User: The target is the transcriptional activator RfaH from Paracoccaceae, possibly a single domain of it.

Target sequence: MRDIAKNQPLPKDWYILLCKPNQNQIAERHLARMPVEIFMPYHMVSVRVGGQFRLQRRPLFAGYFFVGGKACDMPWRRIRTTPGISQVLGSVTHGPSKVPREVVEGLVHRCDADGMLVSYQDLSVGDRIKIKSGPFAEFVSRVEKIGEDARIHALLDFMGAQRRVAVDAGHVTKLD

Starting antibody Fv, numbered sequentially along each chain: VH: QVQLQQSGTELKKPGASVKISCKATGYTFTDYYMEWIKQRPGHGLEWIGEIDLDNRKTNYNENFKGKATFTANTSSNTVYMQLSSLTSEDSAVYYCARADMSDIIDYWGQGTLVTVSA VL: DIVMTQSQKFMSTSVGDRVSVTCKASQNVGHQVAWYQEKPGQSPKTLIYSATKRLSGVPDRFTGSASGTDFTLTITNVQSEDLAEYFCQQDGSSELTFGGGTKLEIK

In silico complex, binder last:
Amino acid sequence: MRDIAKNQPLPKDWYILLCKPNQNQIAERHLARMPVEIFMPYHMVSVRVGGQFRLQRRPLFAGYFFVGGKACDMPWRRIRTTPGISQVLGSVTHGPSKVPREVVEGLVHRCDADGMLVSYQDLSVGDRIKIKSGPFAEFVSRVEKIGEDARIHALLDFMGAQRRVAVDAGHVTKLD
Amino acid sequence: QVQLQQSGTELKKPGASVKISCKATGYTFTDYYMEWIKQRPGHGLEWIGEIDLDNRKTNYNENFKGKATFTANTSSNTVYMQLSSLTSEDSAVYYCARADMSDIIDYWGQGTLVTVSA
Amino acid sequence: DIVMTQSQKFMSTSVGDRVSVTCKASQNVGHQVAWYQEKPGQSPKTLIYSATKRLSGVPDRFTGSASGTDFTLTITNVQSEDLAEYFCQQDGSSELTFGGGTKLEIK
Repeated sequence: MRDIAKNQPLPKDWYILLCKPNQNQIAERHLARMPVEIFMPYHMVSVRVGGQFRLQRRPLFAGYFFVGGKACDMPWRRIRTTPGISQVLGSVTHGPSKVPREVVEGLVHRCDADGMLVSYQDLSVGDRIKIKSGPFAEFVSRVEKIGEDARIHALLDFMGAQRRVAVDAGHVTKLD
Repeated sequence: QVQLQQSGTELKKPGASVKISCKATGYTFTDYYMEWIKQRPGHGLEWIGEIDLDNRKTNYNENFKGKATFTANTSSNTVYMQLSSLTSEDSAVYYCARADMSDIIDYWGQGTLVTVSA
Repeated sequence: DIVMTQSQKFMSTSVGDRVSVTCKASQNVGHQVAWYQEKPGQSPKTLIYSATKRLSGVPDRFTGSASGTDFTLTITNVQSEDLAEYFCQQDGSSELTFGGGTKLEIK
């Protein structure tokens, strides 16, 4: 799986591809030959197998890929003819339909390097956290406020002064 | 050096068939598509179709379905186009051209002249 | 089918001039347009891909541009060796289609 969460610039536009039944891996392999970004988020689900529950890694949107790139540079003909791809979502009149960027970008930021949705830790005001990315990576700080958009407002000591920073919850690790 | 070397001029009678070869050198043959393009005098360029050399999947222009057939020999890095049931309308120069996975055609063969006359 | 229309079949210019060859797509093809040069007695040569990007080895005087479904190949500082026929081509659909061509004469 191609991972775009590695601090690379995200593509400007995103689109949806439909896969033929049971051909996700075939489609993914062939799409990887192309200069496009692909993203298929996964999650863990509890399924019943033989009277026992097992955790399985499943696509969040079965039968779908997100594909990204600059709209004017997308190789649509190659994409439409890719083994395992049944169609590009859109209309004949307006072409491929764009996905709202905030939806895809939000999912990308909540996934790890393998495209798996990560669990939120339960965070509370006053918790000690370690920042995992950005200019304050590896700093230890305390949660000051938890915003409505799931951003964590934290106080950290920097060069002898307290600084207030806002980071995504997925980019922090709770400390004891 | 990428090179696409096509077979030589063909003179054919109506109703015959012809097989044109395109030998590729200087690159990894199976990483690309091969496009086939027809040029009639005074009529510009017309796409015949393509073959993915990794998996042999073909895609033909609707106007050439039943007329053109693509095959390939990976051990000799050669692509073939067969034209069947030749008519005077098939008299043209035929080009092979290499295309990548973004549809960029970057190298063209020298062309093969096919003349169909009674 | 997407039709690519080059309305000018012949154009004439002089060495050192600036000339623009135009091409119109019948539908939205994004930037999935290429430009080819065919000099007399030679096979076609790719100049521009993705509407605006120059293939390696193509002189800087060749530039491509796009506005909606209108595409333009501009040649600045025209040289005598630019005597050729120029074709646009789209690959934004399941089939490739070419424009009818524009023959550029150099006075």

Advisor: None of these antibodies has been made or assayed, so every structure and binding effect here is a prediction.

User: What happens with heavy-chain E50Q and D54I together?

Advisor: Predicted binding is weaker than for the starting design, which remains the parent. There, Glu50 in CDR-H2 forms salt bridges with the target's Arg77 and Arg78, while Asp54 in the same loop lies against target Arg33 and pairs with its charge. The mutant cannot be placed reliably on the target. Removing negative charge opposite arginines is the likely cause, though either substitution could be responsible.

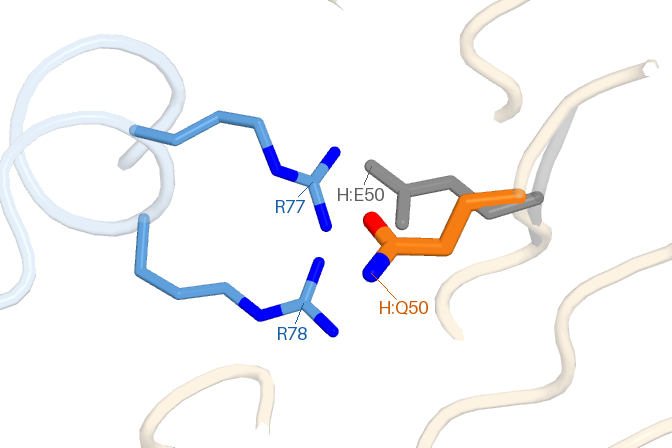
Heavy-chain E50Q, overlaid on the parent's pose near target Arg77 and Arg78, with the old side chain gray, the new one orange and target residues blue. In every panel, a dashed line is a polar contact in that particular model; the text counts only contacts that most of the models share.

User: How does heavy-chain Y33D fare?

Advisor: It underperforms in silico and is dropped. Tyr33 in CDR-H1 rests against the target's Arg78, whereas the aspartate mutant has no dependable binding mode. An acid might seem a natural partner for arginine, but this position probably needs the broad surface of a ring, which a short carboxylate side chain cannot supply.

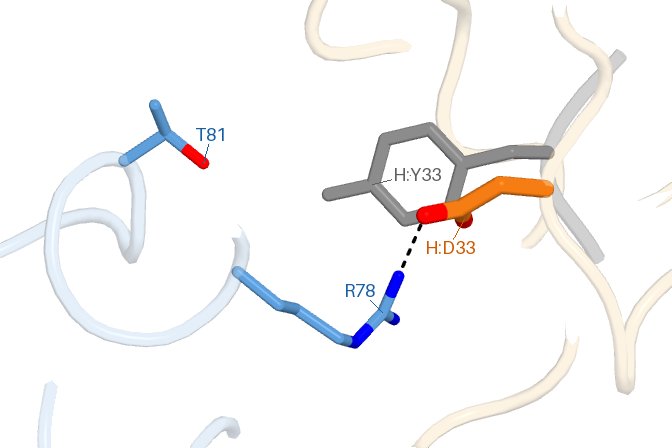
Heavy-chain Y33D with target Arg78 and Thr81.

User: What about combining heavy-chain E35T and D52F?

Advisor: The pair is predicted to destabilize the complex, so the parent stays. Glu35 in CDR-H1 makes salt bridges to target Arg77 and Arg78, and Asp52 in CDR-H2 pairs with target Arg33. Neither threonine nor phenylalanine can balance those positive charges, which may be why the mutant's position on the target becomes uncertain. Their separate effects are unknown.

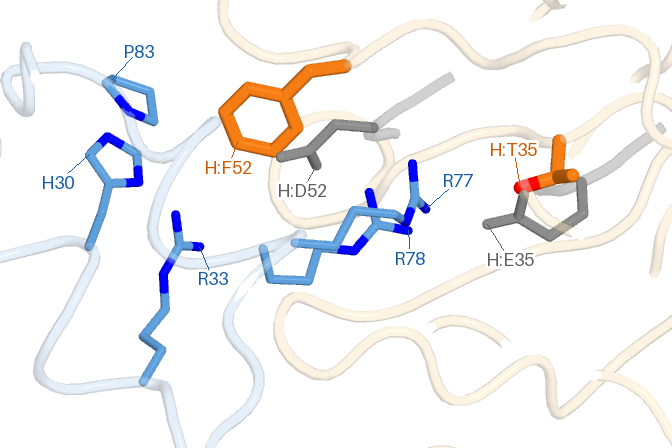
Heavy-chain E35T and D52F with target His30, Arg33, Arg77 and Arg78.

User: And heavy-chain D103K?

Advisor: Predicted binding is weaker, and the substitution is not kept. Asp103 in CDR-H3 sits against the target's Arg77 and Arg78 and forms salt bridges with them. With lysine, no reliable arrangement of the complex emerges. A longer, positively charged side chain is plausibly repelled by these arginines.

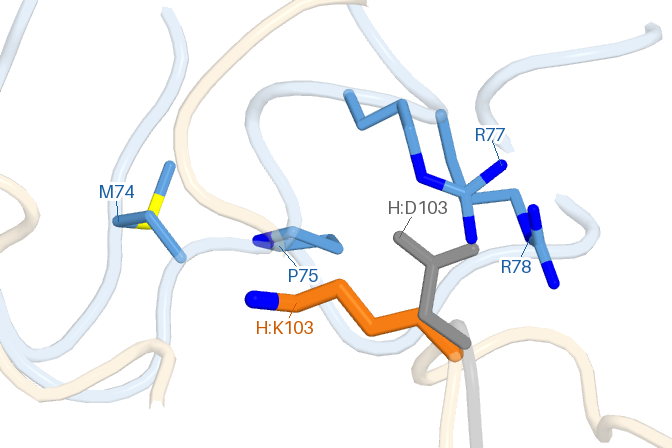
Heavy-chain D103K with target Arg77 and Arg78.

User: What does light-chain G92Y do?

Advisor: This mutant outperforms the parent in silico and takes its place. Gly92 in CDR-L3 only grazes the target's Arg80. Tyrosine lies against target Trp76, Arg80 and Pro96, and hydrogen-bonds to Arg80 through both its backbone and its side chain. Light-chain Gln32 also comes into contact with Trp76. The ring appears to fill space that glycine leaves empty, among tryptophan, proline and arginine side chains that all make good partners for an aromatic group.

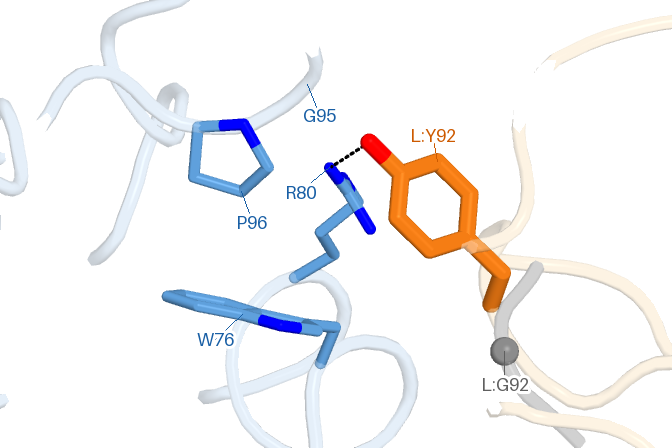
Light-chain G92Y with target Trp76, Arg80 and Pro96.

User: How does heavy-chain Y33W compare?

Advisor: It is predicted to destabilize the complex, so Tyr33 stays. Tryptophan leans on the target's Arg78 as tyrosine does, but heavy-chain Lys57 loses the contact it has with target Pro83 in the parent. The larger ring may nudge the neighboring CDR-H2 loop out of place. Alongside the aspartate result, this suggests that size and shape matter here.

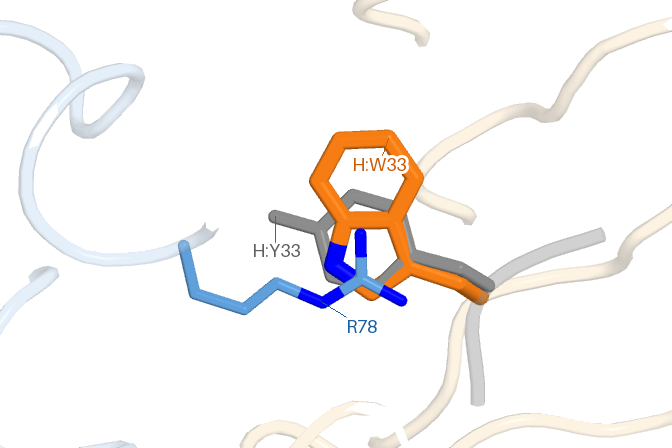
Heavy-chain Y33W with target Arg78.

User: What comes of heavy-chain S102D with light-chain S94P?

Advisor: Together they underperform in silico and are set aside. Ser102 in CDR-H3 only skims target Pro35 and Pro75, while aspartate settles against Pro35. Ser94 in CDR-L3 has slight contact with target Arg77 and Thr81, whereas proline rests on Thr81 and hydrogen-bonds to Arg77 through its backbone, as light-chain Ser93 now does too.

However, heavy-chain Glu35 loses its salt bridge to Arg77, and light-chain Tyr92 comes away from target Trp76. These losses seem to outweigh the gains, though they cannot be traced to one substitution.

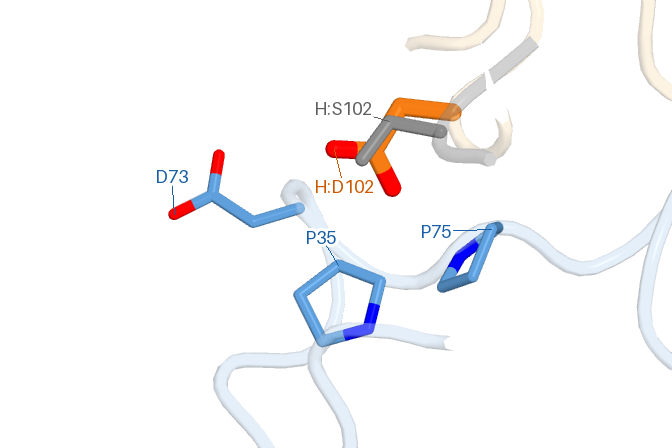
Heavy-chain S102D with target Pro35, Asp73 and Pro75.

User: Does light-chain S50G make a difference?

Advisor: Predicted binding is essentially unchanged, and the parent is retained. Ser50 in CDR-L2 just brushes the target's Cys72, and glycine has no consistent contact at all. The serine side chain apparently contributes little.

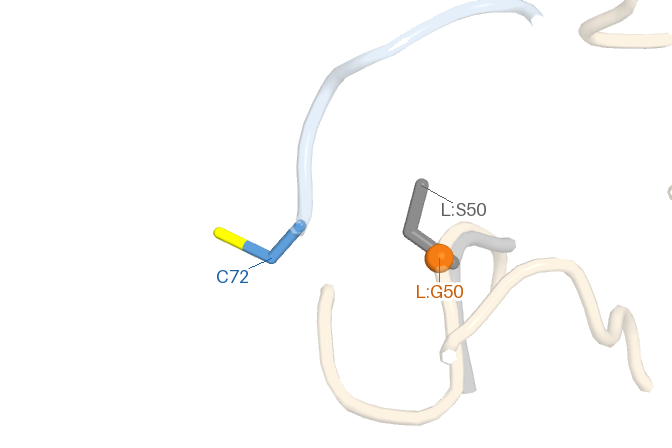
Light-chain S50G with target Cys72.

User: What is the effect of light-chain Y92K?

Advisor: Predicted binding is weaker, so Tyr92 is kept. Lysine gives up the contacts with target Trp76, Arg80 and Pro96, including the hydrogen bonds, and only grazes Arg77. Elsewhere, heavy-chain Glu35 loses its salt bridge to Arg77, heavy-chain Lys57 leaves target Pro83, and light-chain Gln32 leaves Trp76. Length alone evidently does not replace a flat ring, and a positive charge probably sits poorly among the arginines.

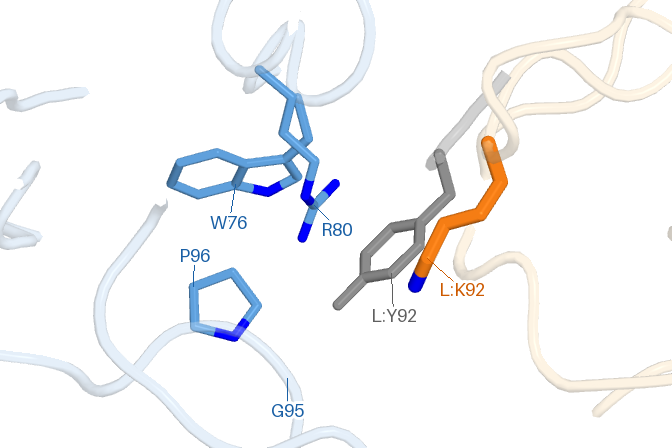
Light-chain Y92K with target Trp76, Arg80 and Pro96.

User: And heavy-chain Y33R together with N55S?

Advisor: This mutant underperforms in silico by a wide margin and is discarded. In the parent, Tyr33 lies against target Arg78, and Asn55 in CDR-H2 hydrogen-bonds to target His30. No trustworthy placement is found for the mutant. Arginine would replace the ring with a like charge beside Arg78, and serine may be too short to reach His30, but the share of each is unresolved.

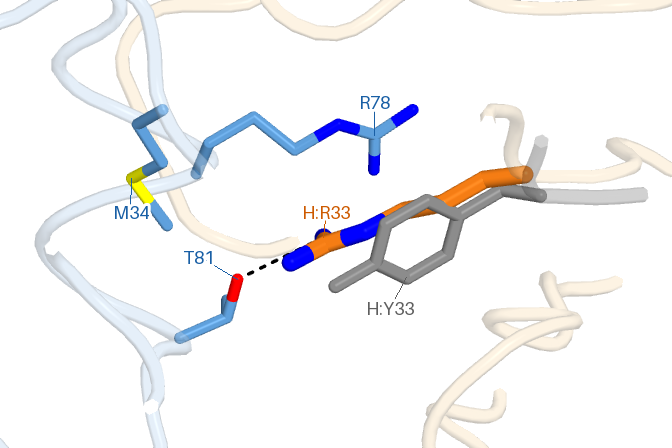
Heavy-chain Y33R with target Met34, Arg78 and Thr81.

User: How does light-chain Q32N turn out?

Advisor: It is predicted to stabilize the complex, and the mutant becomes the parent. Gln32 in CDR-L1 hydrogen-bonds to the backbone of target Met74 and touches Trp76. Asparagine keeps the hydrogen bond but loses the Trp76 contact, so the contacts do not explain the gain. One possibility is that the shorter amide makes the same bond with less flexibility to give up.

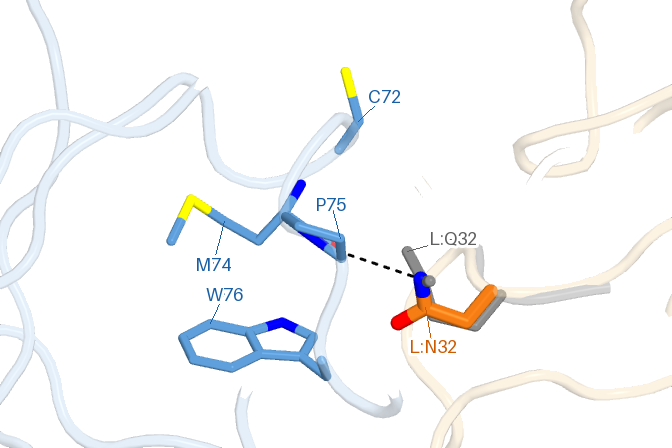
Light-chain Q32N with target Met74, Pro75 and Trp76.

User: What about light-chain S50Y?

Advisor: It performs about as well as the parent in silico and is not adopted. Serine is at the fringe of target Cys72 and Asp73, while tyrosine rests against Asp73, and heavy-chain Asn59 gains a contact with target Thr81. Since glycine, serine and tyrosine fare alike, this position seems tolerant, and added contact need not strengthen predicted binding.

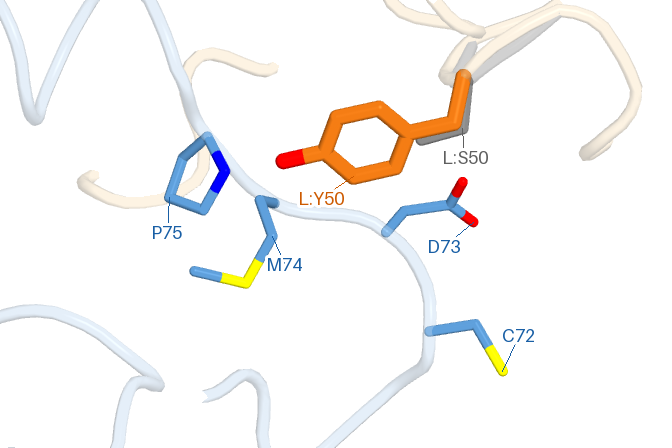
Light-chain S50Y with target Cys72 and Asp73.

User: What happens with heavy-chain D103S?

Advisor: Predicted binding hardly changes, and Asp103 stays. Serine gives up the salt bridges to target Arg77 and Arg78, but hydrogen-bonds to Arg77 and still lies against Arg78. Heavy-chain Glu35 and Glu50 may provide enough countercharge. This suggests that the earlier lysine is penalized for its positive charge or bulk, more than for the missing acid.

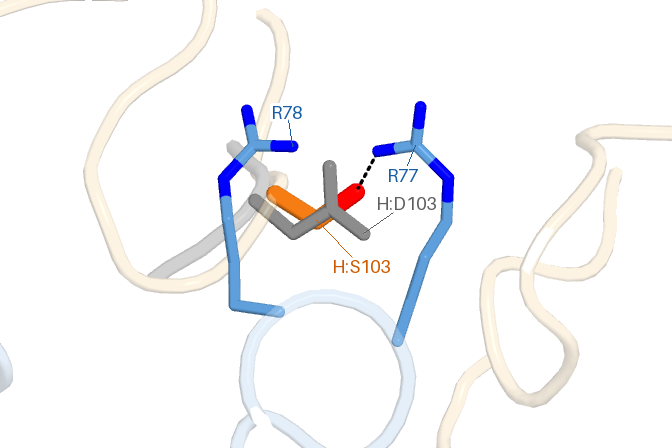
Heavy-chain D103S with target Arg77 and Arg78.

User: How do heavy-chain N55D and K57R do together?

Advisor: Predicted binding is stronger, and both are carried into the new parent. Going into this mutant, Asn55 has only glancing contact with target His30 and Arg33, whereas aspartate hydrogen-bonds to His30. Arginine at 57, also in CDR-H2, keeps lysine's contact with target Pro83 and adds a hydrogen bond to the backbone of Thr81.

Similar bonds appear in earlier parents, so the new side chains may simply hold them more steadily. A carboxylate is a good acceptor, and a guanidinium group is a versatile donor to backbone carbonyls. The gain belongs to the pair, since neither is examined alone.

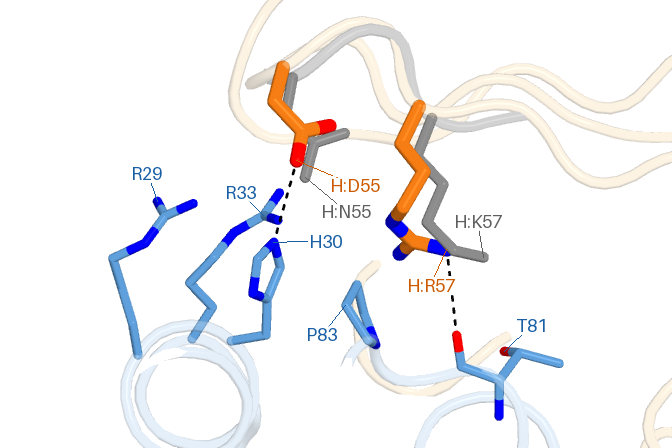
Heavy-chain N55D and K57R with target His30, Arg33, Thr81 and Pro83.

User: What does heavy-chain D54E do?

Advisor: It is predicted to leave the stability of the complex about the same, so Asp54 remains. Glutamate lies against the target's Arg33 and forms a salt bridge with it, just as aspartate does. The flexible arginine can presumably accommodate an acid of either length.

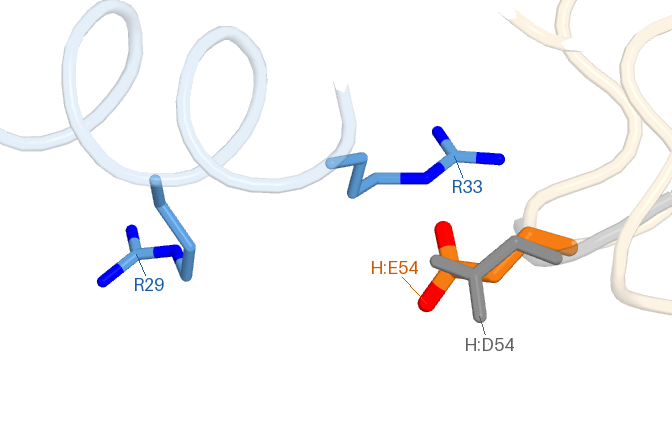
Heavy-chain D54E with target Arg29 and Arg33.

User: And heavy-chain D103S on the current parent?

Advisor: Again it is level with the parent in silico and is not kept. A hydrogen bond to target Arg77 replaces the salt bridges, and the contact with Arg78 persists. The tolerance for a small polar residue therefore holds with the altered CDR-H2.

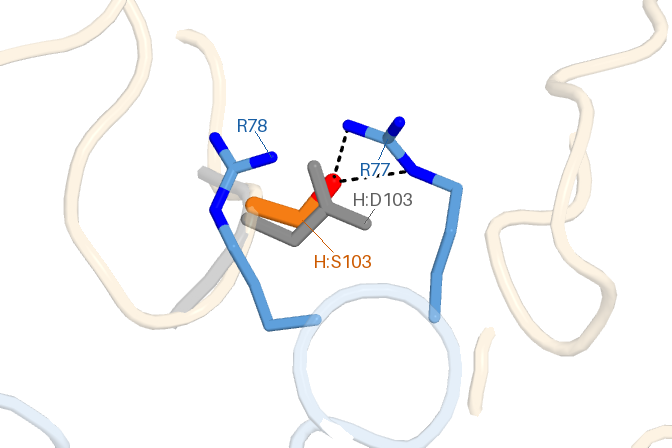
Heavy-chain D103S in the Asp55 and Arg57 background, with target Arg77 and Arg78.

User: How does heavy-chain D100T fare?

Advisor: Predicted binding is about equal, and the parent stands. Asp100 in CDR-H3 hydrogen-bonds to target Arg78 through its own backbone, and threonine does the same. A main-chain bond can survive a change of side chain, which probably explains the indifference.

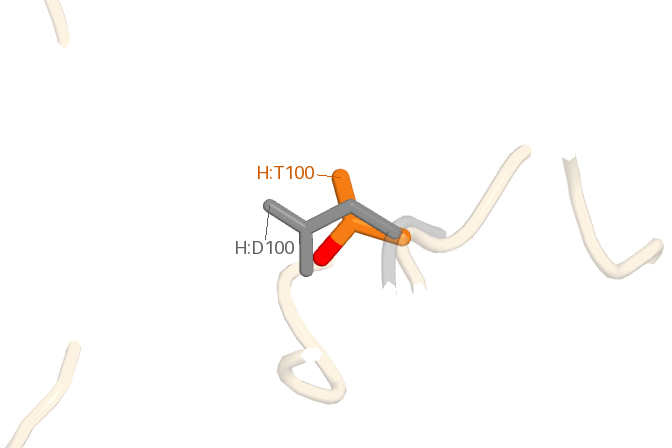
Heavy-chain D100T, with no target residue close enough to be drawn.

User: Which design is best overall?

Advisor: It is the one with light-chain G92Y and Q32N plus heavy-chain N55D and K57R. It far outperforms the starting design in silico, and its interface is predicted with confidence.

Its sequence is: VH: QVQLQQSGTELKKPGASVKISCKATGYTFTDYYMEWIKQRPGHGLEWIGEIDLDDRRTNYNENFKGKATFTANTSSNTVYMQLSSLTSEDSAVYYCARADMSDIIDYWGQGTLVTVSA VL: DIVMTQSQKFMSTSVGDRVSVTCKASQNVGHNVAWYQEKPGQSPKTLIYSATKRLSGVPDRFTGSASGTDFTLTITNVQSEDLAEYFCQQDYSSELTFGGGTKLEIK

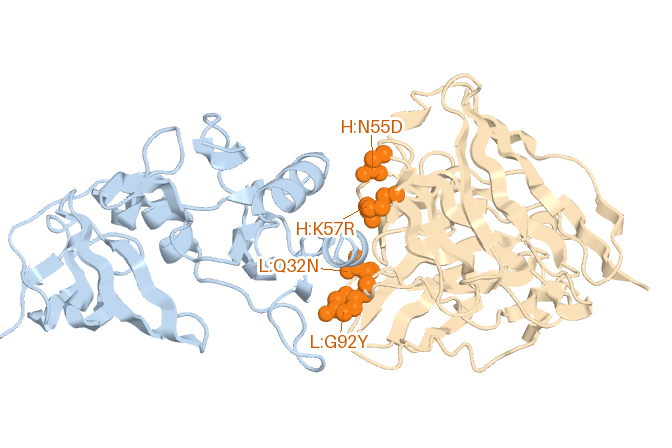
The whole final complex, with the target pale blue, the antibody pale orange and side chains that differ from the start as orange spheres.

User: What does this target want from a binder?

Advisor: The predictions favor acids facing its arginines: heavy-chain Glu35 and Glu50 for target Arg77 and Arg78, and heavy-chain Asp52 and Asp54 for Arg33. These acids are removed only in pairs, so their individual importance is uncertain. Tyrosine is preferred at heavy-chain 33, against Arg78, and at light-chain 92, against target Trp76, Arg80 and Pro96. A short amide at light-chain 32 suits the target's Met74 backbone, while heavy-chain Asp55 and Arg57 are favored together, reaching target His30, Thr81 and Pro83.

There is latitude for small or aromatic residues at light-chain 50, and in the heavy chain for either acid at 54, threonine at 100 and serine at 103. The predictions argue against stripping out the acids, replacing either tyrosine, putting positive charge beside Arg77, Arg78 or Arg80, and gaining peripheral contacts at the expense of the central ones.